# Mutational analysis of a minibinder against a UBP-type domain-containing protein

The target is a UBP-type domain-containing protein.

Target sequence: MSDDRAPADRWTVAADGGRPEGRTCSHTERAADGLGAFDGRGCEECVAAGSTWVHLRMCLVCGHVGCCDSSRGAHATAHYERSGHPLVRSVEPGETWAWCYTDEVFLLPAGP

Starting binder sequence: QRYYNPRADRLYRRIYREIRDRYPDIAEELLRFYRAYGGFFSITDLLQEVYSIFSRHGHEFSFREIFRQ

Predicted structure:
Amino acid sequence: MSDDRAPADRWTVAADGGRPEGRTCSHTERAADGLGAFDGRGCEECVAAGSTWVHLRMCLVCGHVGCCDSSRGAHATAHYERSGHPLVRSVEPGETWAWCYTDEVFLLPAGP
Amino acid sequence: QRYYNPRADRLYRRIYREIRDRYPDIAEELLRFYRAYGGFFSITDLLQEVYSIFSRHGHEFSFREIFRQ
């Protein structure tokens, strides 16, 4: 039996949101439960186009993998613009942060 | 095309100055990012990179902690 309360808070705003002004996030509930671990795949659009990327982001709503804004394609941001899905996380090794495009704040995994 | 962003450049210099002695390995990685892009990144690009580097080194970036008086 699932707990309706706990899954909605898998992500919390990082200390001061990672921004000088301190911000909140109203979109953390958009993160899906069943996406599973990142499987090492590349940016979907870059692979289709024969292009390269710098860093990878995974959409926390649907699992789309797109390249970061430092990449030529900026496909994670393009995915946000097309779908409205507000949350991505880094899938680079050793990185635990996520980003909310809509609220422009960093998120970290919630504690136990 | 990217454009030069003086605000992002100034923020980079502030962050680098505050971290270079406390987190030399993080500062070195951030300098490599800066050399690759100069001041031709947004504030958001810079902050995502700072967060990324801190996270890989087992630290959480926070303006309050880095710029504590």

Nothing here was measured: all structures and effects on binding are model predictions.

1. The first round combines Q48Y and Y51V in the binder's third helix. Gln48 and Tyr51 both rest on target Trp97 and Phe106, and Tyr51 also reaches Ala14. The variant ranks worse than the starting design, which remains the baseline. It cannot be placed reliably on the target, perhaps because valine is too short to cover this aromatic patch.

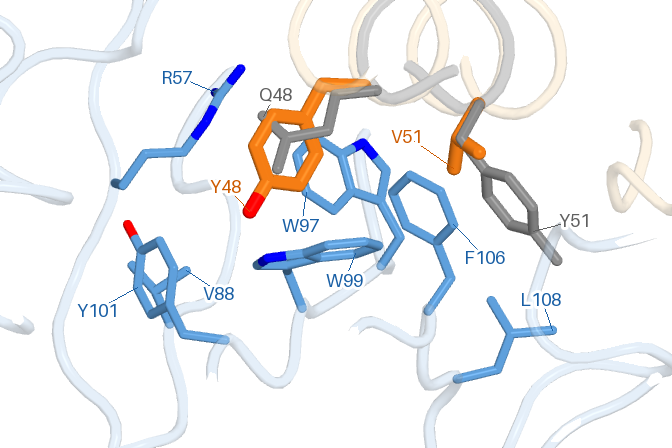
Q48Y and Y51V near target Trp97 and Phe106, with old side chains gray, new ones orange and target residues blue. Only one of the repeated predictions is pictured each time, with dashes for its possible hydrogen bonds; only those that persist from model to model count as bonds in the text.

2. Y51W enlarges the same ring, while S55A removes a hydroxyl that bonds to the backbone of target Gly94 and Thr96. The ranking is essentially unchanged, and the baseline stays. Trp51 adds target Gly18 to its contacts and Ala55 meets Glu95, but the serine's bonds vanish and binder Glu60 lets go. Gains and losses may cancel.

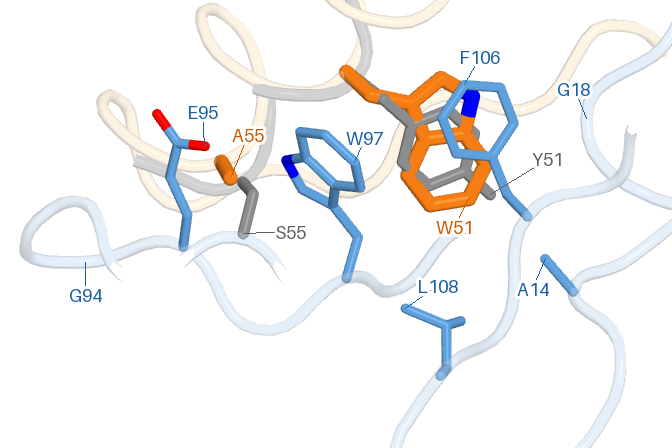
Y51W and S55A with target Gly18, Glu95, Trp97 and Phe106.

3. L47V shortens a side chain lying against target Phe106, and S62N replaces a loop serine hydrogen-bonded to target Asp16. The modelled interaction gets weaker, and the pair is dropped. With no dependable pose, lost hydrophobic reach cannot be separated from a disturbed hydrogen bond.

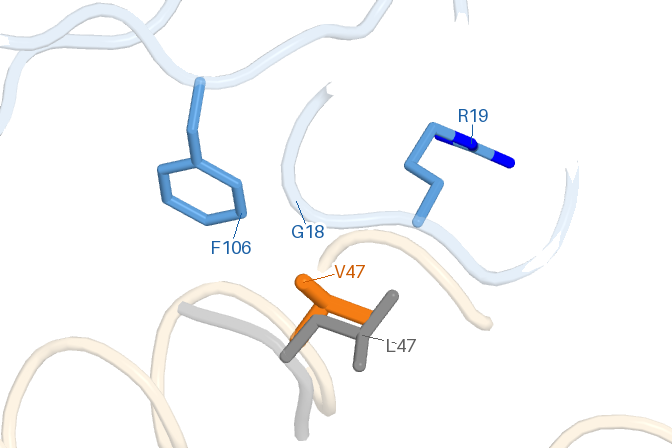
L47V with target Gly18, Arg19 and Phe106.

4. Y51F takes the hydroxyl off the ring, and S52G removes a side chain that bonds to target Glu95 and touches Trp97. This design ranks better and becomes the baseline. Phe51 keeps the tyrosine's partners and adds target Leu108, while Gly52 makes little contact. A wholly nonpolar ring may suit the patch, and glycine may let the helix settle closer.

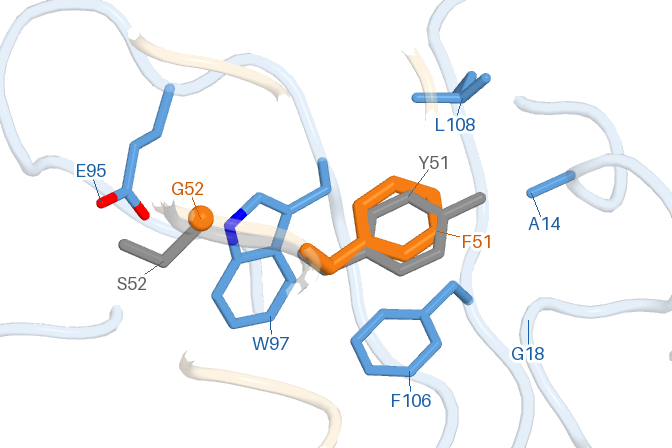
Y51F and S52G with target Glu95, Trp97, Phe106 and Leu108.

5. F51D puts a charge in place of that ring, and R56Q neutralizes an arginine salt-bridged to target Glu95. The variant ranks far worse and is discarded. No reliable pose emerges, plausibly because burying a carboxylate among hydrophobic residues is costly and an ion pair is forfeited too.

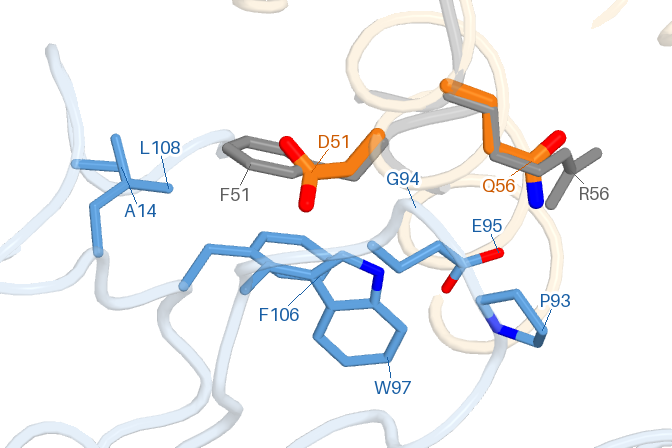
F51D and R56Q, laid onto the earlier design's pose, near target Glu95, Trp97 and Phe106.

6. Q1M changes a terminal residue that grazes target Arg72. F63D alters the fourth helix, where Phe63 lies along target Gly18, Arg19 and Pro20 and bonds to Asp16 through its backbone. The result ranks worse, so the baseline holds. Met1 remains peripheral, and Asp63 retains only Arg19, suggesting that this loop prefers a broad nonpolar surface to a charge.

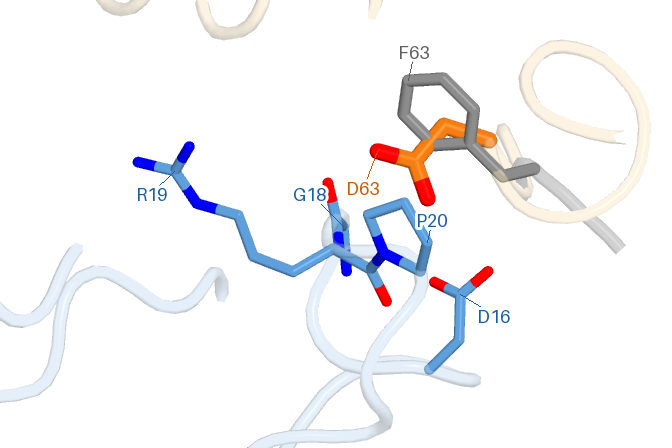
F63D with target Asp16, Gly18, Arg19 and Pro20.

7. T44R and S55D act at opposite ends of the third helix. Thr44 touches target Trp99, while Ser55 bonds to Thr96 and the backbone of Gly94. The modelled interaction gets much stronger, and both mutations enter the baseline. Arg44 forms a salt bridge with target Asp69, bonds to Thr77 and lies against Trp99 and Tyr101. Asp55 bonds to the Thr96 side chain and the backbone of Thr96 and Trp97. A carboxylate is well suited to backbone NH groups, so both ends probably gain an anchor.

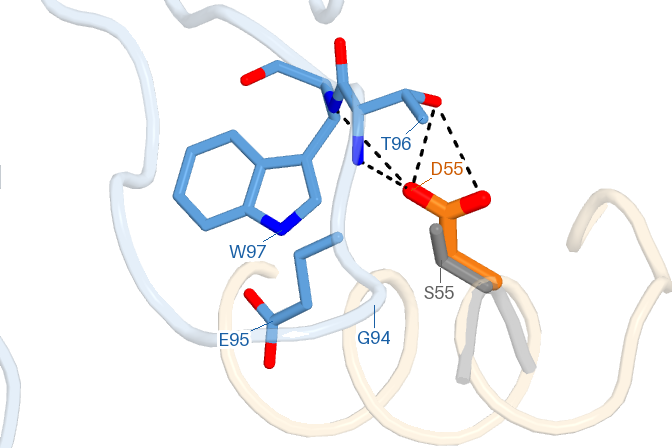
S55D with target Gly94, Glu95, Thr96 and Trp97.

8. D55N turns that carboxylate into an amide, and S62D replaces the serine bonded to target Asp16. The design ranks far worse and is set aside. Asn55 loses the bond to the target's Trp97 backbone, Asp62 faces the like charge of Asp16, and binder Phe63 slips off Arg19 and Pro20. Either mutation could be responsible.

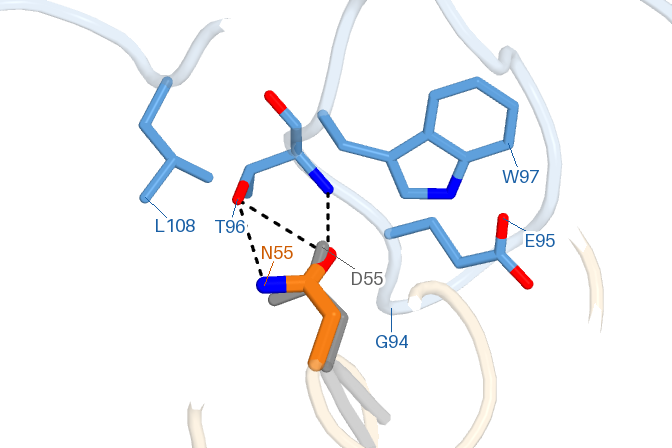
D55N with target Glu95, Thr96 and Trp97.

9. R44H and R56Y replace the arginines paired with target Asp69 and Glu95, respectively. The modelled interaction gets much weaker, leaving the baseline in place. The binding pose is uncertain, but neither ring offers arginine's reach and dependable positive charge.

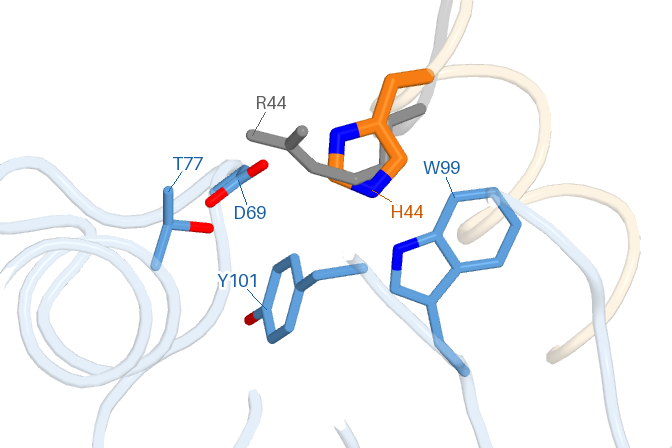
R44H with target Asp69, Thr77, Trp99 and Tyr101.

10. F33I, in the second helix, and F61R, in a loop, replace rings that only brush target Ser70 and Asp16, respectively. The variant ranks worse and is not kept. Neither new residue engages the target much, yet binder Glu60 loses its bond to Ala15, and Phe63 leaves Arg19 and Pro20. The rings may support the binder's own fold.

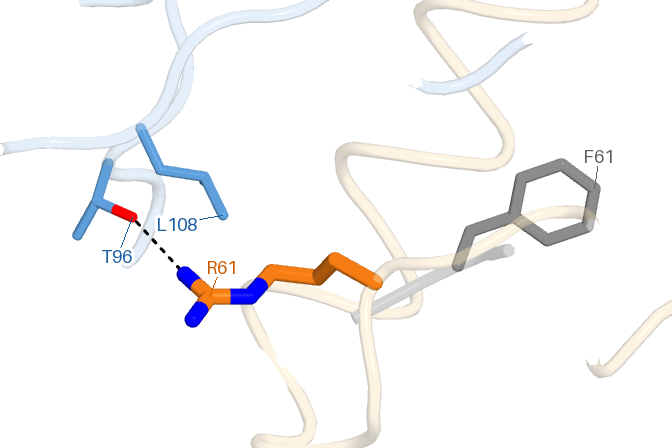
F61R with target Thr96 and Leu108.

11. G52A adds a methyl group where glycine hardly meets target Glu95 and Trp97, and D55S returns the aspartate bonded to Thr96 and Trp97 to serine. This pair ranks far worse and is rejected. Ala52 now touches Trp97, Ser55 keeps only a bond to the Thr96 backbone, and binder Gln48 loses a bond to target Arg57. The thinner bonding at 55 is a likely cause, though crowding at 52 may contribute.

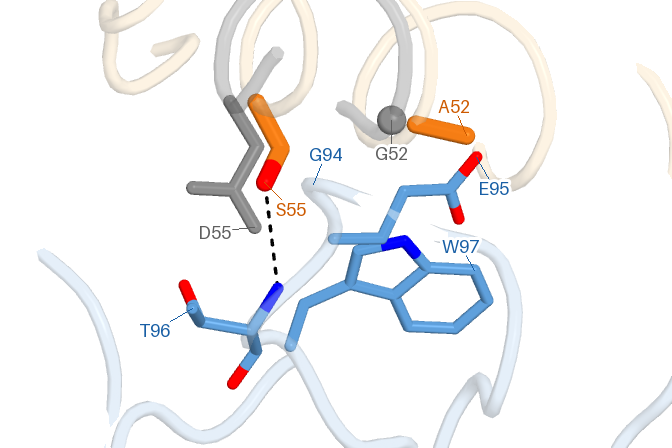
D55S and G52A with target Glu95, Thr96 and Trp97.

12. F51M exchanges the ring on the hydrophobic patch for a flexible chain, and R64L changes a residue whose backbone bonds to target Asp16. The modelled interaction gets weaker, so neither is retained. Leu64 preserves that bond and adds contact with target Pro20, but Met51 misses Ala14 and Leu108, which suggests incomplete coverage of the patch.

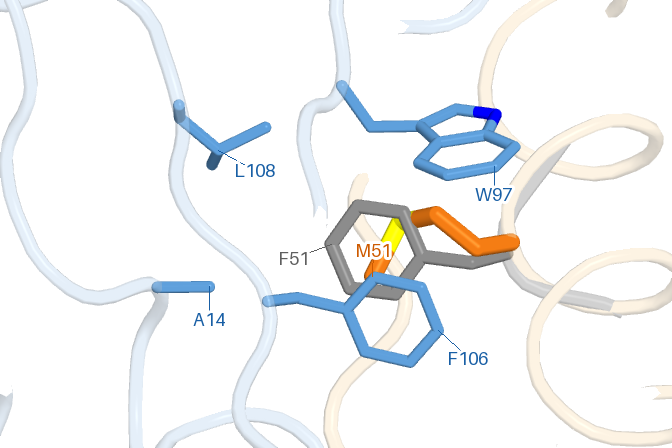
F51M with target Ala14, Trp97, Phe106 and Leu108.

13. F51L places a branched side chain on the same patch, and S62N again replaces the partner of target Asp16. The combination ranks far worse, and the baseline stands. No trustworthy pose is found, as in round 3, which also contained S62N; asparagine may fit this loop poorly.

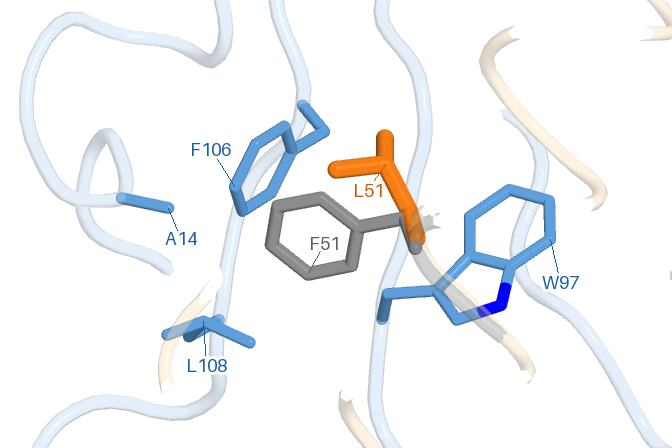
F51L with target Ala14, Trp97, Phe106 and Leu108.

14. Y37F trims a second-helix ring that rests on target Ser70, and S42N alters a loop residue at the fringe of Asp69. The design ranks about level with the baseline, which is retained. Phe37 maintains the contact and Asn42 bonds to Asp69, so an added hydrogen bond need not improve the ranking.

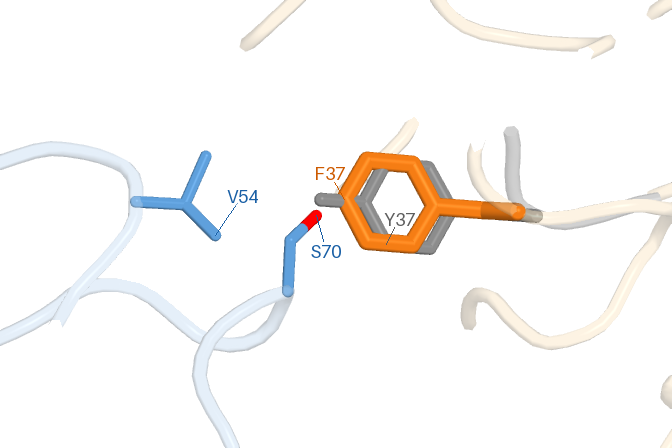
Y37F with target Val54 and Ser70.

15. R2E reverses the charge of a residue bonded to the backbone of target Asp69 and Ser70. Q48N shortens a glutamine that bonds to target Arg57 and lies on Trp97 and Phe106. The modelled interaction gets much weaker, and both are abandoned. No reliable pose is available, but repulsion from Asp69 and insufficient reach at 48 are both plausible.

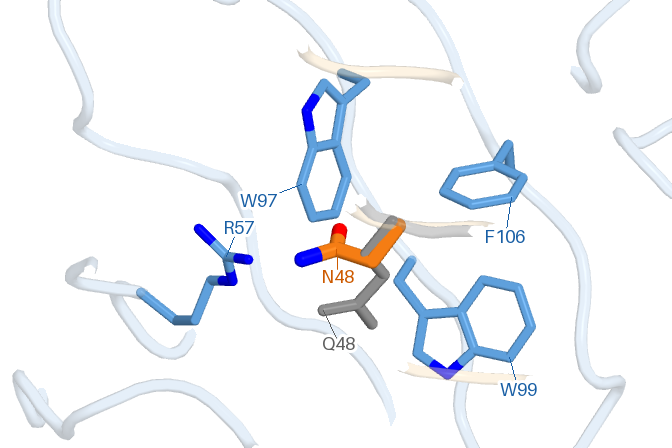
Q48N, laid onto the earlier design's pose, with target Arg57, Trp97 and Phe106.

16. D45E lengthens an acid that touches target Asp69 and bonds to Ser70. E60P replaces a loop residue that bonds to the target's Ala15 backbone and touches Leu108. The ranking holds about steady, and the baseline is unchanged. Glu45 still bonds to Ser70, while Pro60 has no lasting contact, so the contacts of Glu60 appear dispensable.

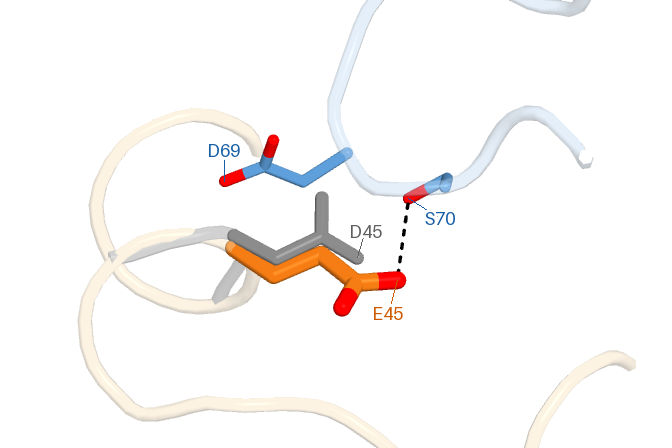
D45E with target Asp69 and Ser70.

17. F33E puts a charge in place of the ring skirting target Ser70, while F51L again replaces the ring on the hydrophobic patch. The variant ranks worse and is not adopted. Glu33 only grazes target His55, and Leu51, like methionine, holds Trp97 and Phe106 but misses Ala14 and Leu108. Hydrophobicity alone seems insufficient at 51.

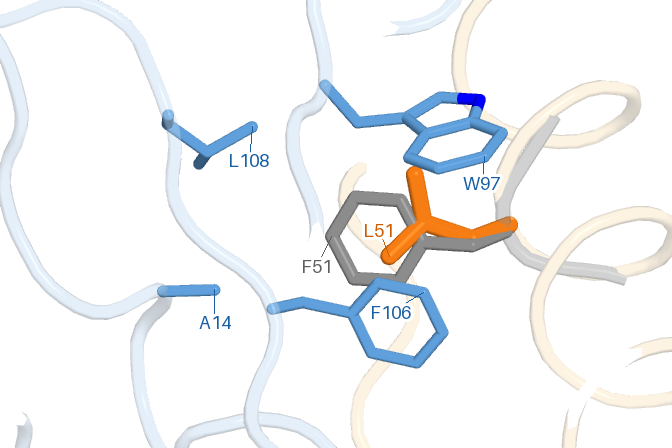
F51L with target Ala14, Trp97, Phe106 and Leu108.

18. D45A removes the acid beside target Asp69 and Ser70, and F67L changes a fourth-helix residue with no persistent target contact. The modelled interaction gets stronger, making this the new baseline. Ala45 scarcely meets the target, Leu67 stays clear, and binder Tyr37 gains a bond to the Ser70 backbone. Removing negative charge near Asp69 may help, although an indirect effect of Leu67 cannot be excluded.

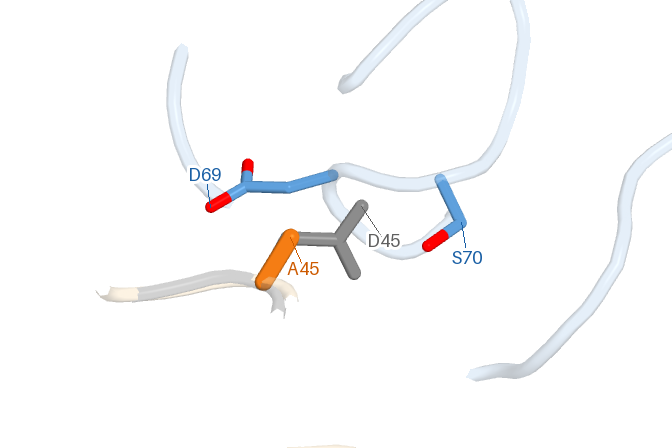
D45A with target Asp69 and Ser70.

19. Q1N shortens a residue at the margin of target Asp69 and Ser71, and D55W replaces the aspartate bonded to Thr96 and Trp97. The design ranks far worse and is dropped. Asn1 loses contact. Trp55 reaches target Leu108 but gives up the backbone bonds, and binder Phe51 leaves Ala14. Bulk appears to be a poor substitute for the carboxylate.

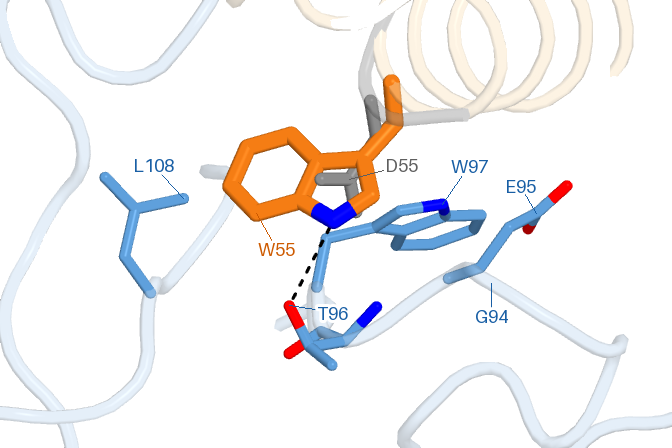
D55W with target Thr96, Trp97 and Leu108.

The best design comes from round 18 and carries T44R, D45A, Y51F, S52G, S55D and F67L. It ranks far better than the start, and its interface is predicted with confidence.

Final binder sequence: QRYYNPRADRLYRRIYREIRDRYPDIAEELLRFYRAYGGFFSIRALLQEVFGIFDRHGHEFSFREILRQ

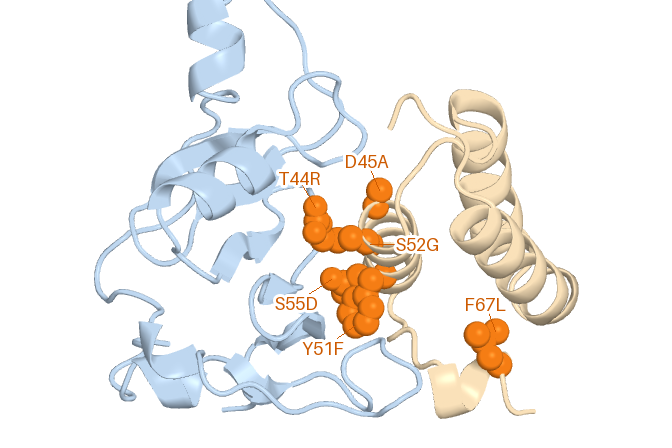
The final complex, with the target pale blue, the binder pale orange and side chains that differ from the start as orange spheres.

Because mutations came in pairs, individual preferences remain inferences. The predictions favor a third helix with an aromatic ring at 51, preferably phenylalanine, spanning target Ala14, Trp97, Phe106 and Leu108, supported by binder Leu47 and Gln48 and with glycine at 52. Polar anchors flank this core: arginine at 44 for target Asp69 and Thr77, aspartate at 55 for the Thr96 and Trp97 backbone, and arginine at 56 for Glu95. Further along, the models favor serine at 62 for target Asp16 and phenylalanine at 63 for Gly18, Arg19 and Pro20.

Near target Asp69, the predictions favor a small neutral residue at binder position 45. They argue against acids at 2, 62 and 63, nonaromatic residues at 51, shorter side chains at 47 and 48, and replacing Asp55 or the phenylalanines at 33 and 61, even though those rings lie largely outside the interface.